Designing a minibinder against a bacterial DUF2693 protein

The target is a bacterial DUF2693 domain-containing protein: MKELINALKNGIVVISFKKIDSGDIRVMPSTLNEDLMPDGVKIMNISSESETIMVWSLDKNAWRDIRVNTITEWRVENA

The starting binder has 80 residues: SEFDKIINKYLEIRDKVFKGNKDPDTGGEELDEYVEELKKNGDKAAIRKAIKAVEADDKKKSFWKGAANHFIDEMEALLQ

The site lies across the target's strands and neighboring loops. On one side, binder D25 forms salt bridges with target K19, R26 and R64, while binder E29 and D32 add acidic partners for this basic region. In the middle, binder G66 and A67, near the start of helix 4, make backbone hydrogen bonds to target D65. Further along that helix, binder H70 rests against target A62.

All structures and outcomes here come from prediction, and none has been measured. Each round is compared with the baseline, the best design up to that point.

Round 1 makes the loop substitution G20W, which scores below the starting design. Tryptophan only grazes target I20, as glycine does, while binder V17 and F63 lose their backbone hydrogen bonds to target R67 and T52. The large ring may disturb the loop without adding useful packing.

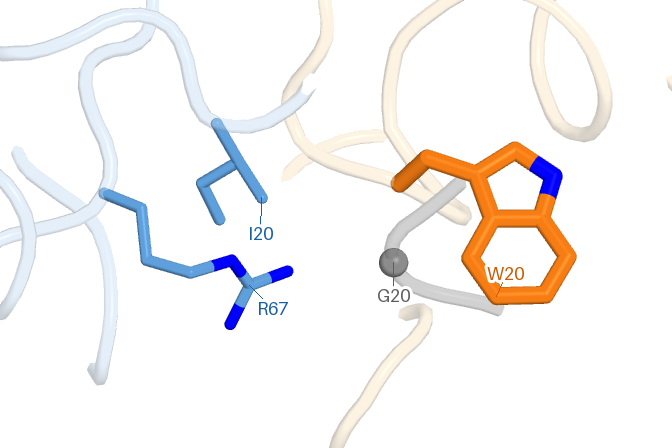
G20W near target I20 and R67, with the old side chain gray, the new one orange and target residues blue. Only one of the repeated predictions is pictured each time, with dashes for its possible hydrogen bonds; a bond that most other predictions lack is treated as absent in the text.

Round 2 tries W64I, which comes out ahead in the prediction. In this loop, tryptophan lies against target D65, whereas isoleucine hardly reaches it. Elsewhere, binder H70 gains contact with target W63, though some backbone hydrogen bonding is lost. Perhaps the smaller residue lets helix 4 settle differently. W64I joins the baseline.

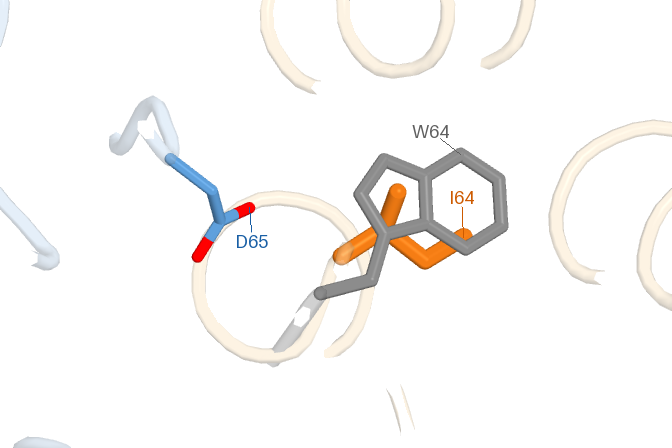
W64I beside target D65.

In round 3, A67K gives a far poorer predicted binder. Alanine makes a backbone hydrogen bond to target D65, but the lysine variant cannot be placed reliably. Although lysine's charge complements aspartate, there may be no room for its long side chain.

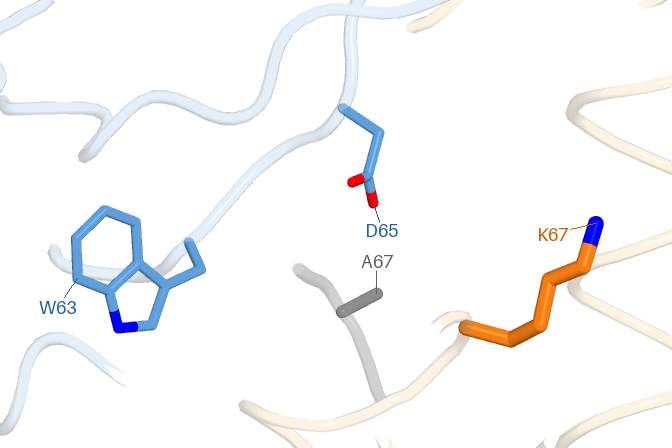
A67K laid onto the earlier pose, with target W63 and D65.

Round 4 pairs G66W with N69S in helix 4, and the modelled interaction gets weaker. Tryptophan trades glycine's backbone hydrogen bond to target D65 for packing against target M54 and W63. Serine gives up asparagine's faint contacts with target M44, N45 and M54, and binder H70 leaves target W63. Either substitution could be responsible.

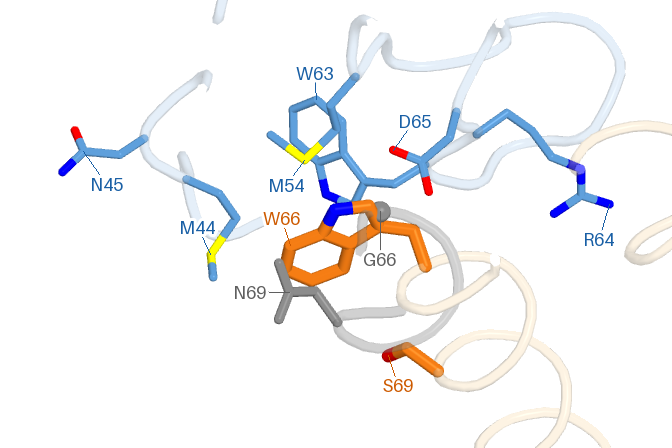
G66W and N69S among target M44, N45, M54, W63, R64 and D65.

Round 5 puts D32P in helix 2 and scores far below the baseline. Aspartate forms a salt bridge with target R64; with proline, no dependable binding arrangement emerges. Proline removes both the charge and a backbone hydrogen-bond donor, so the helix itself may suffer too.

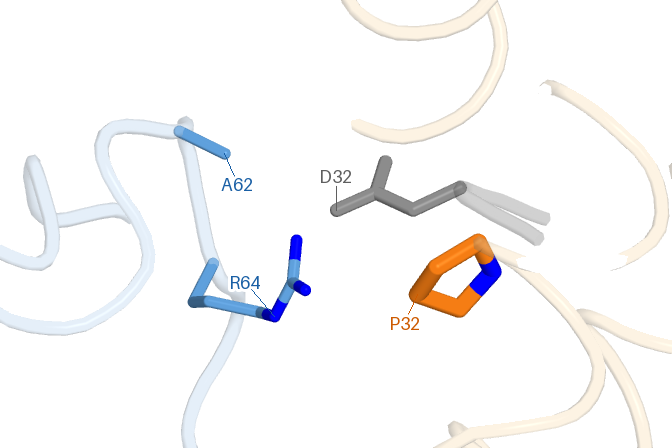
D32P laid onto the earlier pose, with target A62 and R64.

With D73L in round 6, the modelled interaction gets much stronger. Aspartate, on helix 4, only brushes target K42 and M44 in the baseline, and leucine lightly touches target W63. Binder H70 gains packing with target W56, and binder D23 exchanges a like-charge approach to target D21 for a backbone hydrogen bond. A nonpolar residue probably suits this aromatic neighborhood better. D73L is kept.

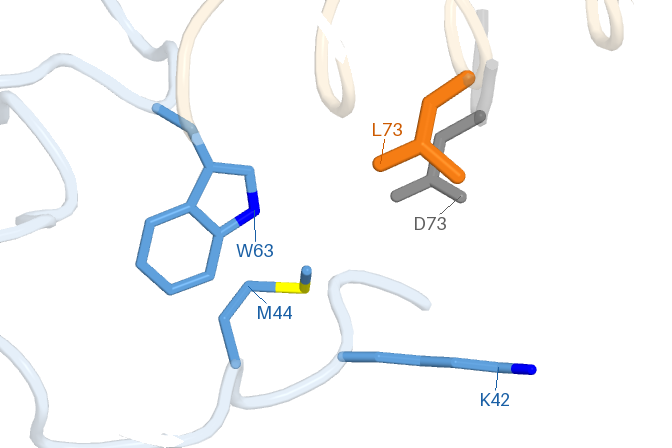
D73L with target K42, M44 and W63.

Round 7 tests A67F, which falls far behind in the prediction. The backbone hydrogen bond to target D65 dwindles to a glancing contact, and binder D25 loses its salt bridge with target R26. Bulk at this position seems to unsettle even distant parts of the interface.

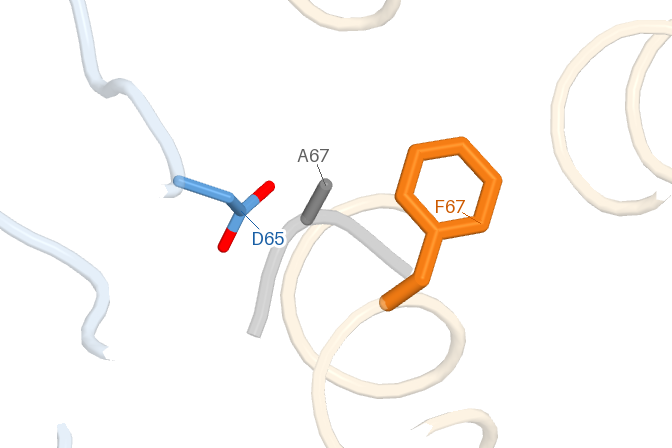
A67F beside target D65, with the old binder laid onto the new pose.

Round 8 combines D58P and I64F, a pair expected to hurt greatly. Binder position 58, in helix 3, has no lasting target contact before or after, and phenylalanine loses isoleucine's light touch on target D65. The binder shifts, bringing its R14 to that aspartate and separating its V17 and P24 from target R67. Proline may distort the helix, but its effect is not isolated.

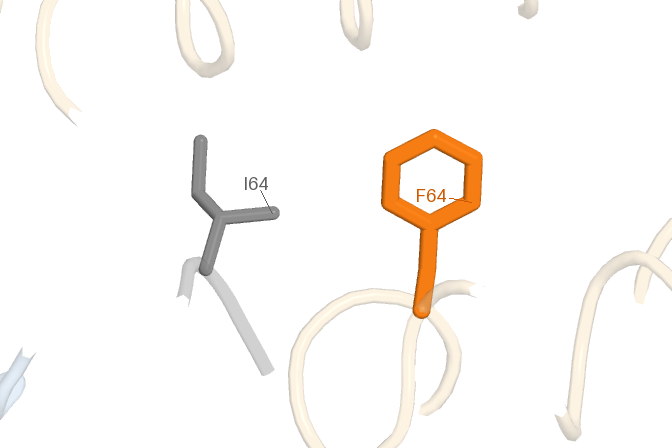
I64F, with the old binder laid onto the new pose.

Round 9, E29Q with A67I, scores far below the baseline. Glutamine, in helix 2, loses glutamate's salt bridge to target K60, and isoleucine loses alanine's backbone hydrogen bond to target D65. The earlier results at binder position 67 make the branched isoleucine the likelier cause, though this pair cannot establish that.

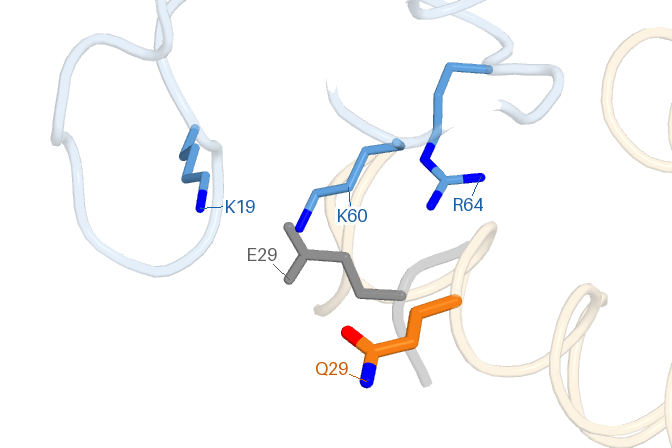
E29Q with target K19, K60 and R64.

Round 10 brings F18N and E29L, and the result is a better predicted binder. Asparagine, in helix 1, drops phenylalanine's marginal contact with target R67. Leucine gives up the salt bridge to target K60 and just reaches target R64, while binder D25 gains packing against target R26. These contacts do not readily explain the gain, but that salt bridge appears dispensable. Both substitutions carry forward.

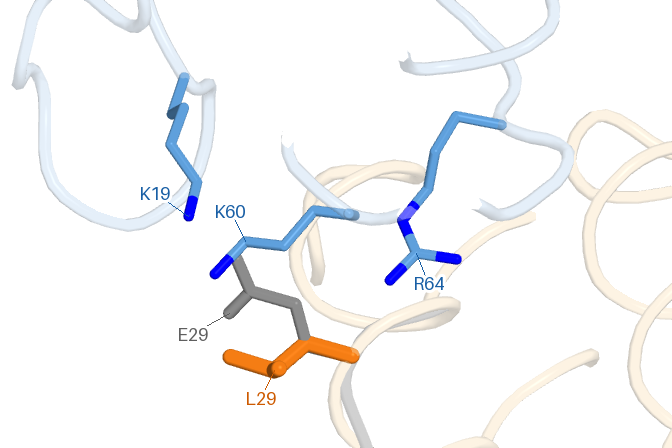
E29L with target K19, K60 and R64.

In round 11, G66S makes the modelled interaction much weaker. The backbone hydrogen bond to target D65 disappears and the binder moves, taking its P24 off target R67 and its D25 off target F17. Since serine and tryptophan both lose that bond, the position may depend on a backbone shape that glycine adopts most easily.

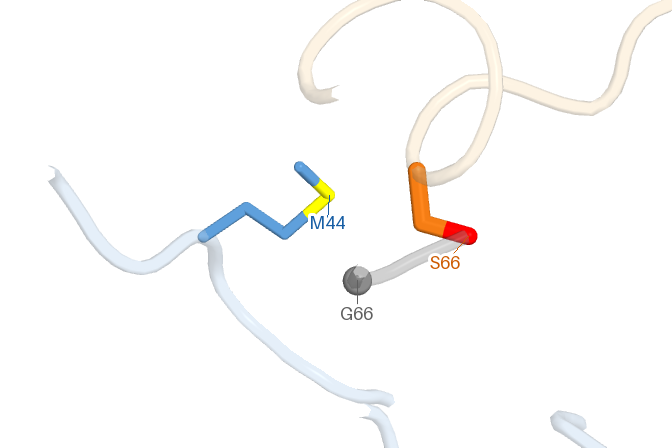
G66S near target M44, with the old binder laid onto the new pose.

Round 12 tries A67F on the newer baseline, and it scores far below it. This time the backbone hydrogen bond to target D65 survives, but binder H70 loses target W56 and W63, and binder K65 loses its salt bridge to target E49. Keeping the bond is therefore not enough, and displacement by a larger side chain better fits all the variants here.

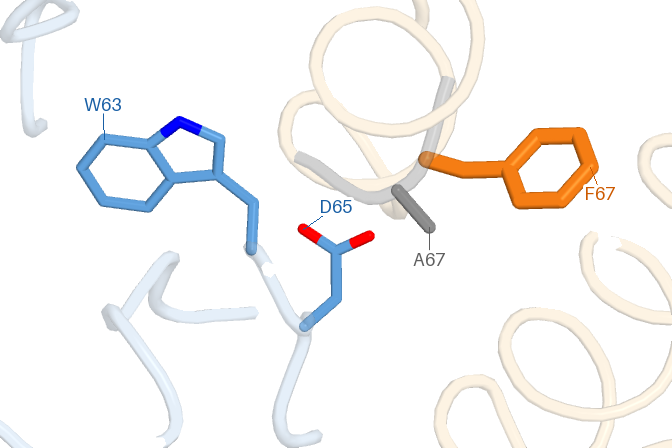
A67F with target W63 and D65.

Round 13 joins D58M with E76D and comes out ahead in the prediction. Methionine reaches from helix 3 to target I46, where aspartate has no stable contact, and binder K61 and S62 engage target E49. Binder position 76 stays off the target with either acid. The new hydrophobic contact is a plausible cause, though it is not tested alone. Both substitutions enter the baseline.

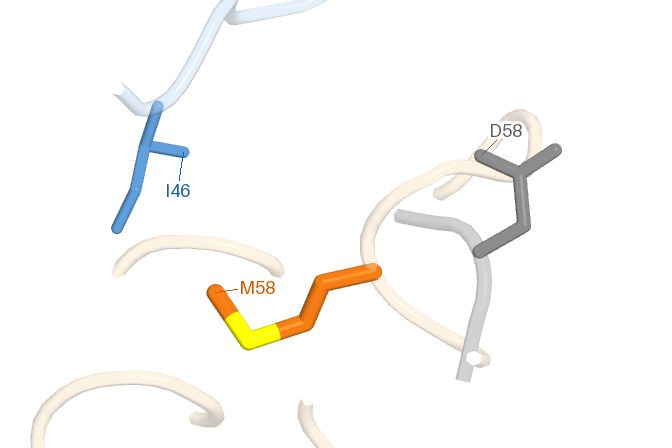
D58M beside target I46.

Round 14 makes K61R and F63L, and scores about level with the baseline. In this loop, arginine keeps lysine's contact with target E49 and adds a salt bridge to target E51. Leucine retains phenylalanine's packing against target E49, E51 and T52 but misses R67. Gains and losses may cancel, and neither substitution is kept.

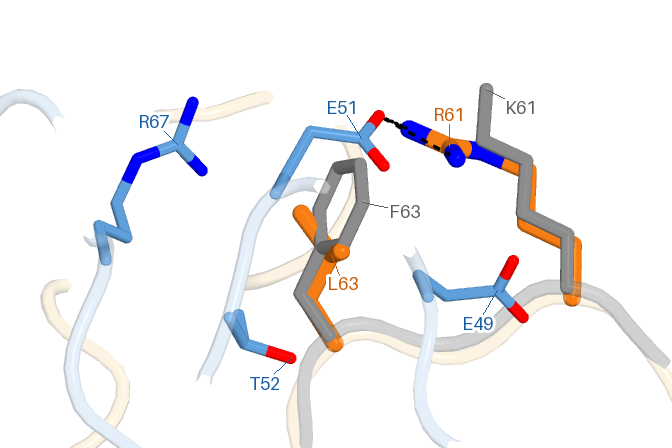
K61R and F63L with target E49, E51, T52 and R67.

N21L, in round 15, leaves the prediction essentially unchanged. Both asparagine and leucine merely skim target D21, suggesting that this loop side chain contributes little. The baseline keeps asparagine.

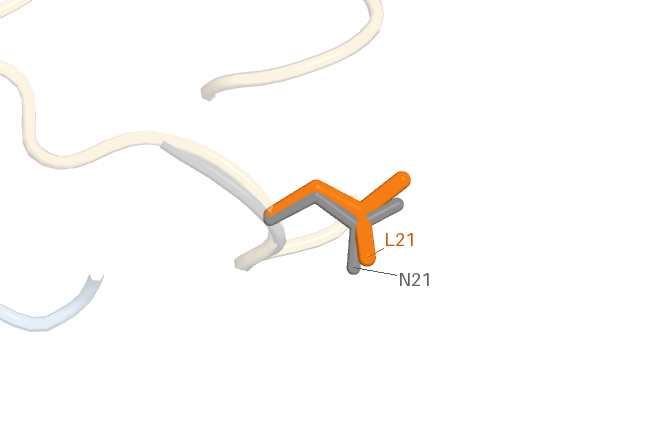
N21L on the binder.

Round 16 tests L73M, which roughly ties with the baseline. Leucine now sits against target V41, and methionine keeps that contact while adding target K42. Either nonpolar side chain seems to serve, and leucine stays.

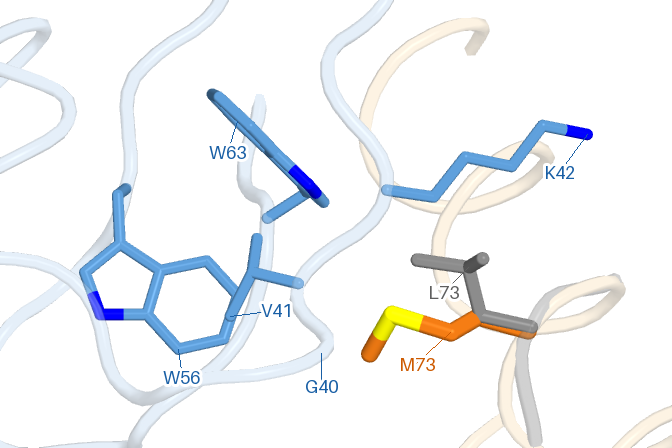
L73M with target G40, V41, K42, W56 and W63.

Round 17 combines M58V and K61N, which together are expected to hurt. Valine loses methionine's contact with target I46, and asparagine loses lysine's with target E49. Binder S62 and F63 also let go of that glutamate. Both new side chains are shorter, so reach may matter, although their effects cannot be separated.

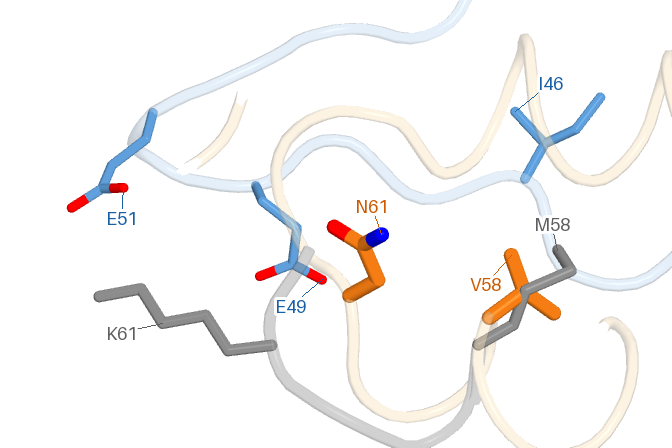
M58V and K61N with target I46, E49 and E51.

In round 18, H70V yields a far poorer predicted binder. Histidine lies against target W56, A62 and W63 and hydrogen-bonds to the backbone of W63. Valine keeps only the packing with target A62 and W63, and binder L73 loses target V41. Histidine's flat ring with polar nitrogens probably supplies a fit that a short hydrocarbon cannot.

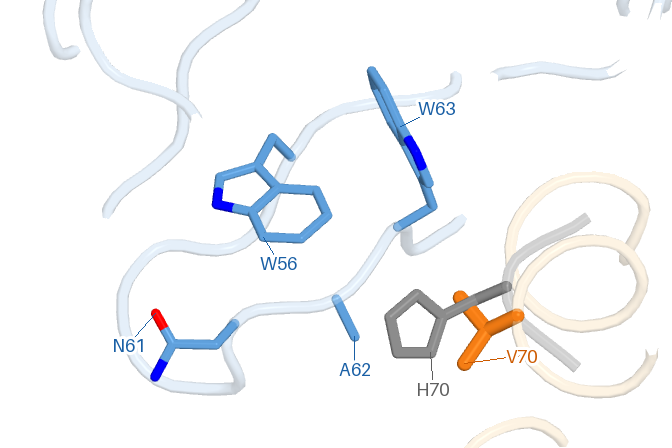
H70V with target W56, N61, A62 and W63.

The best design overall is the baseline from round 13, which carries F18N, E29L, D58M, W64I, D73L and E76D. It scores far above the start, and its interface is predicted with confidence.

Its sequence is: SEFDKIINKYLEIRDKVNKGNKDPDTGGLELDEYVEELKKNGDKAAIRKAIKAVEADMKKKSFIKGAANHFILEMDALLQ

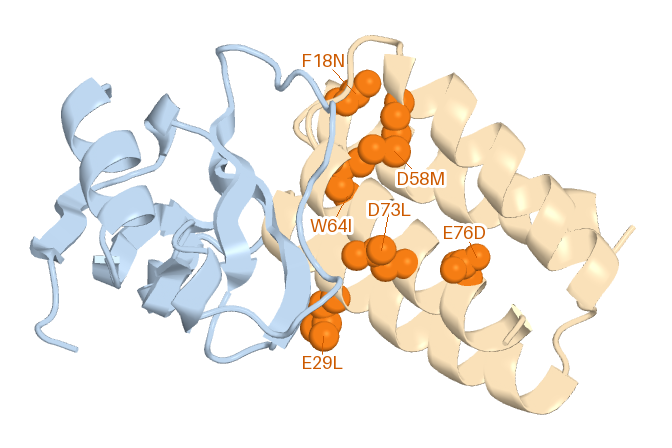
The final complex, with the target pale blue, the binder pale orange and side chains that differ from the start as orange spheres.

For this target, the predictions favor acidic residues at binder positions 25 and 32, facing the basic patch of target K19, R26 and R64, with binder D23, P24 and T26 making contacts alongside. At the center they favor binder G66 and A67, whose small size appears to let the backbone approach target D65. Along helix 4, they favor histidine at 70, against target W56 and W63, and leucine or methionine at 73, against target V41.

Toward target I46 and E49, the predictions lean to long side chains: methionine at binder position 58 and lysine or arginine at 61, although this evidence comes from paired substitutions. Isoleucine is preferred to tryptophan at binder position 64. On the binder, they argue against replacing G66, enlarging A67, putting tryptophan at 20, valine at 70 or aspartate at 73, and introducing proline into the helices.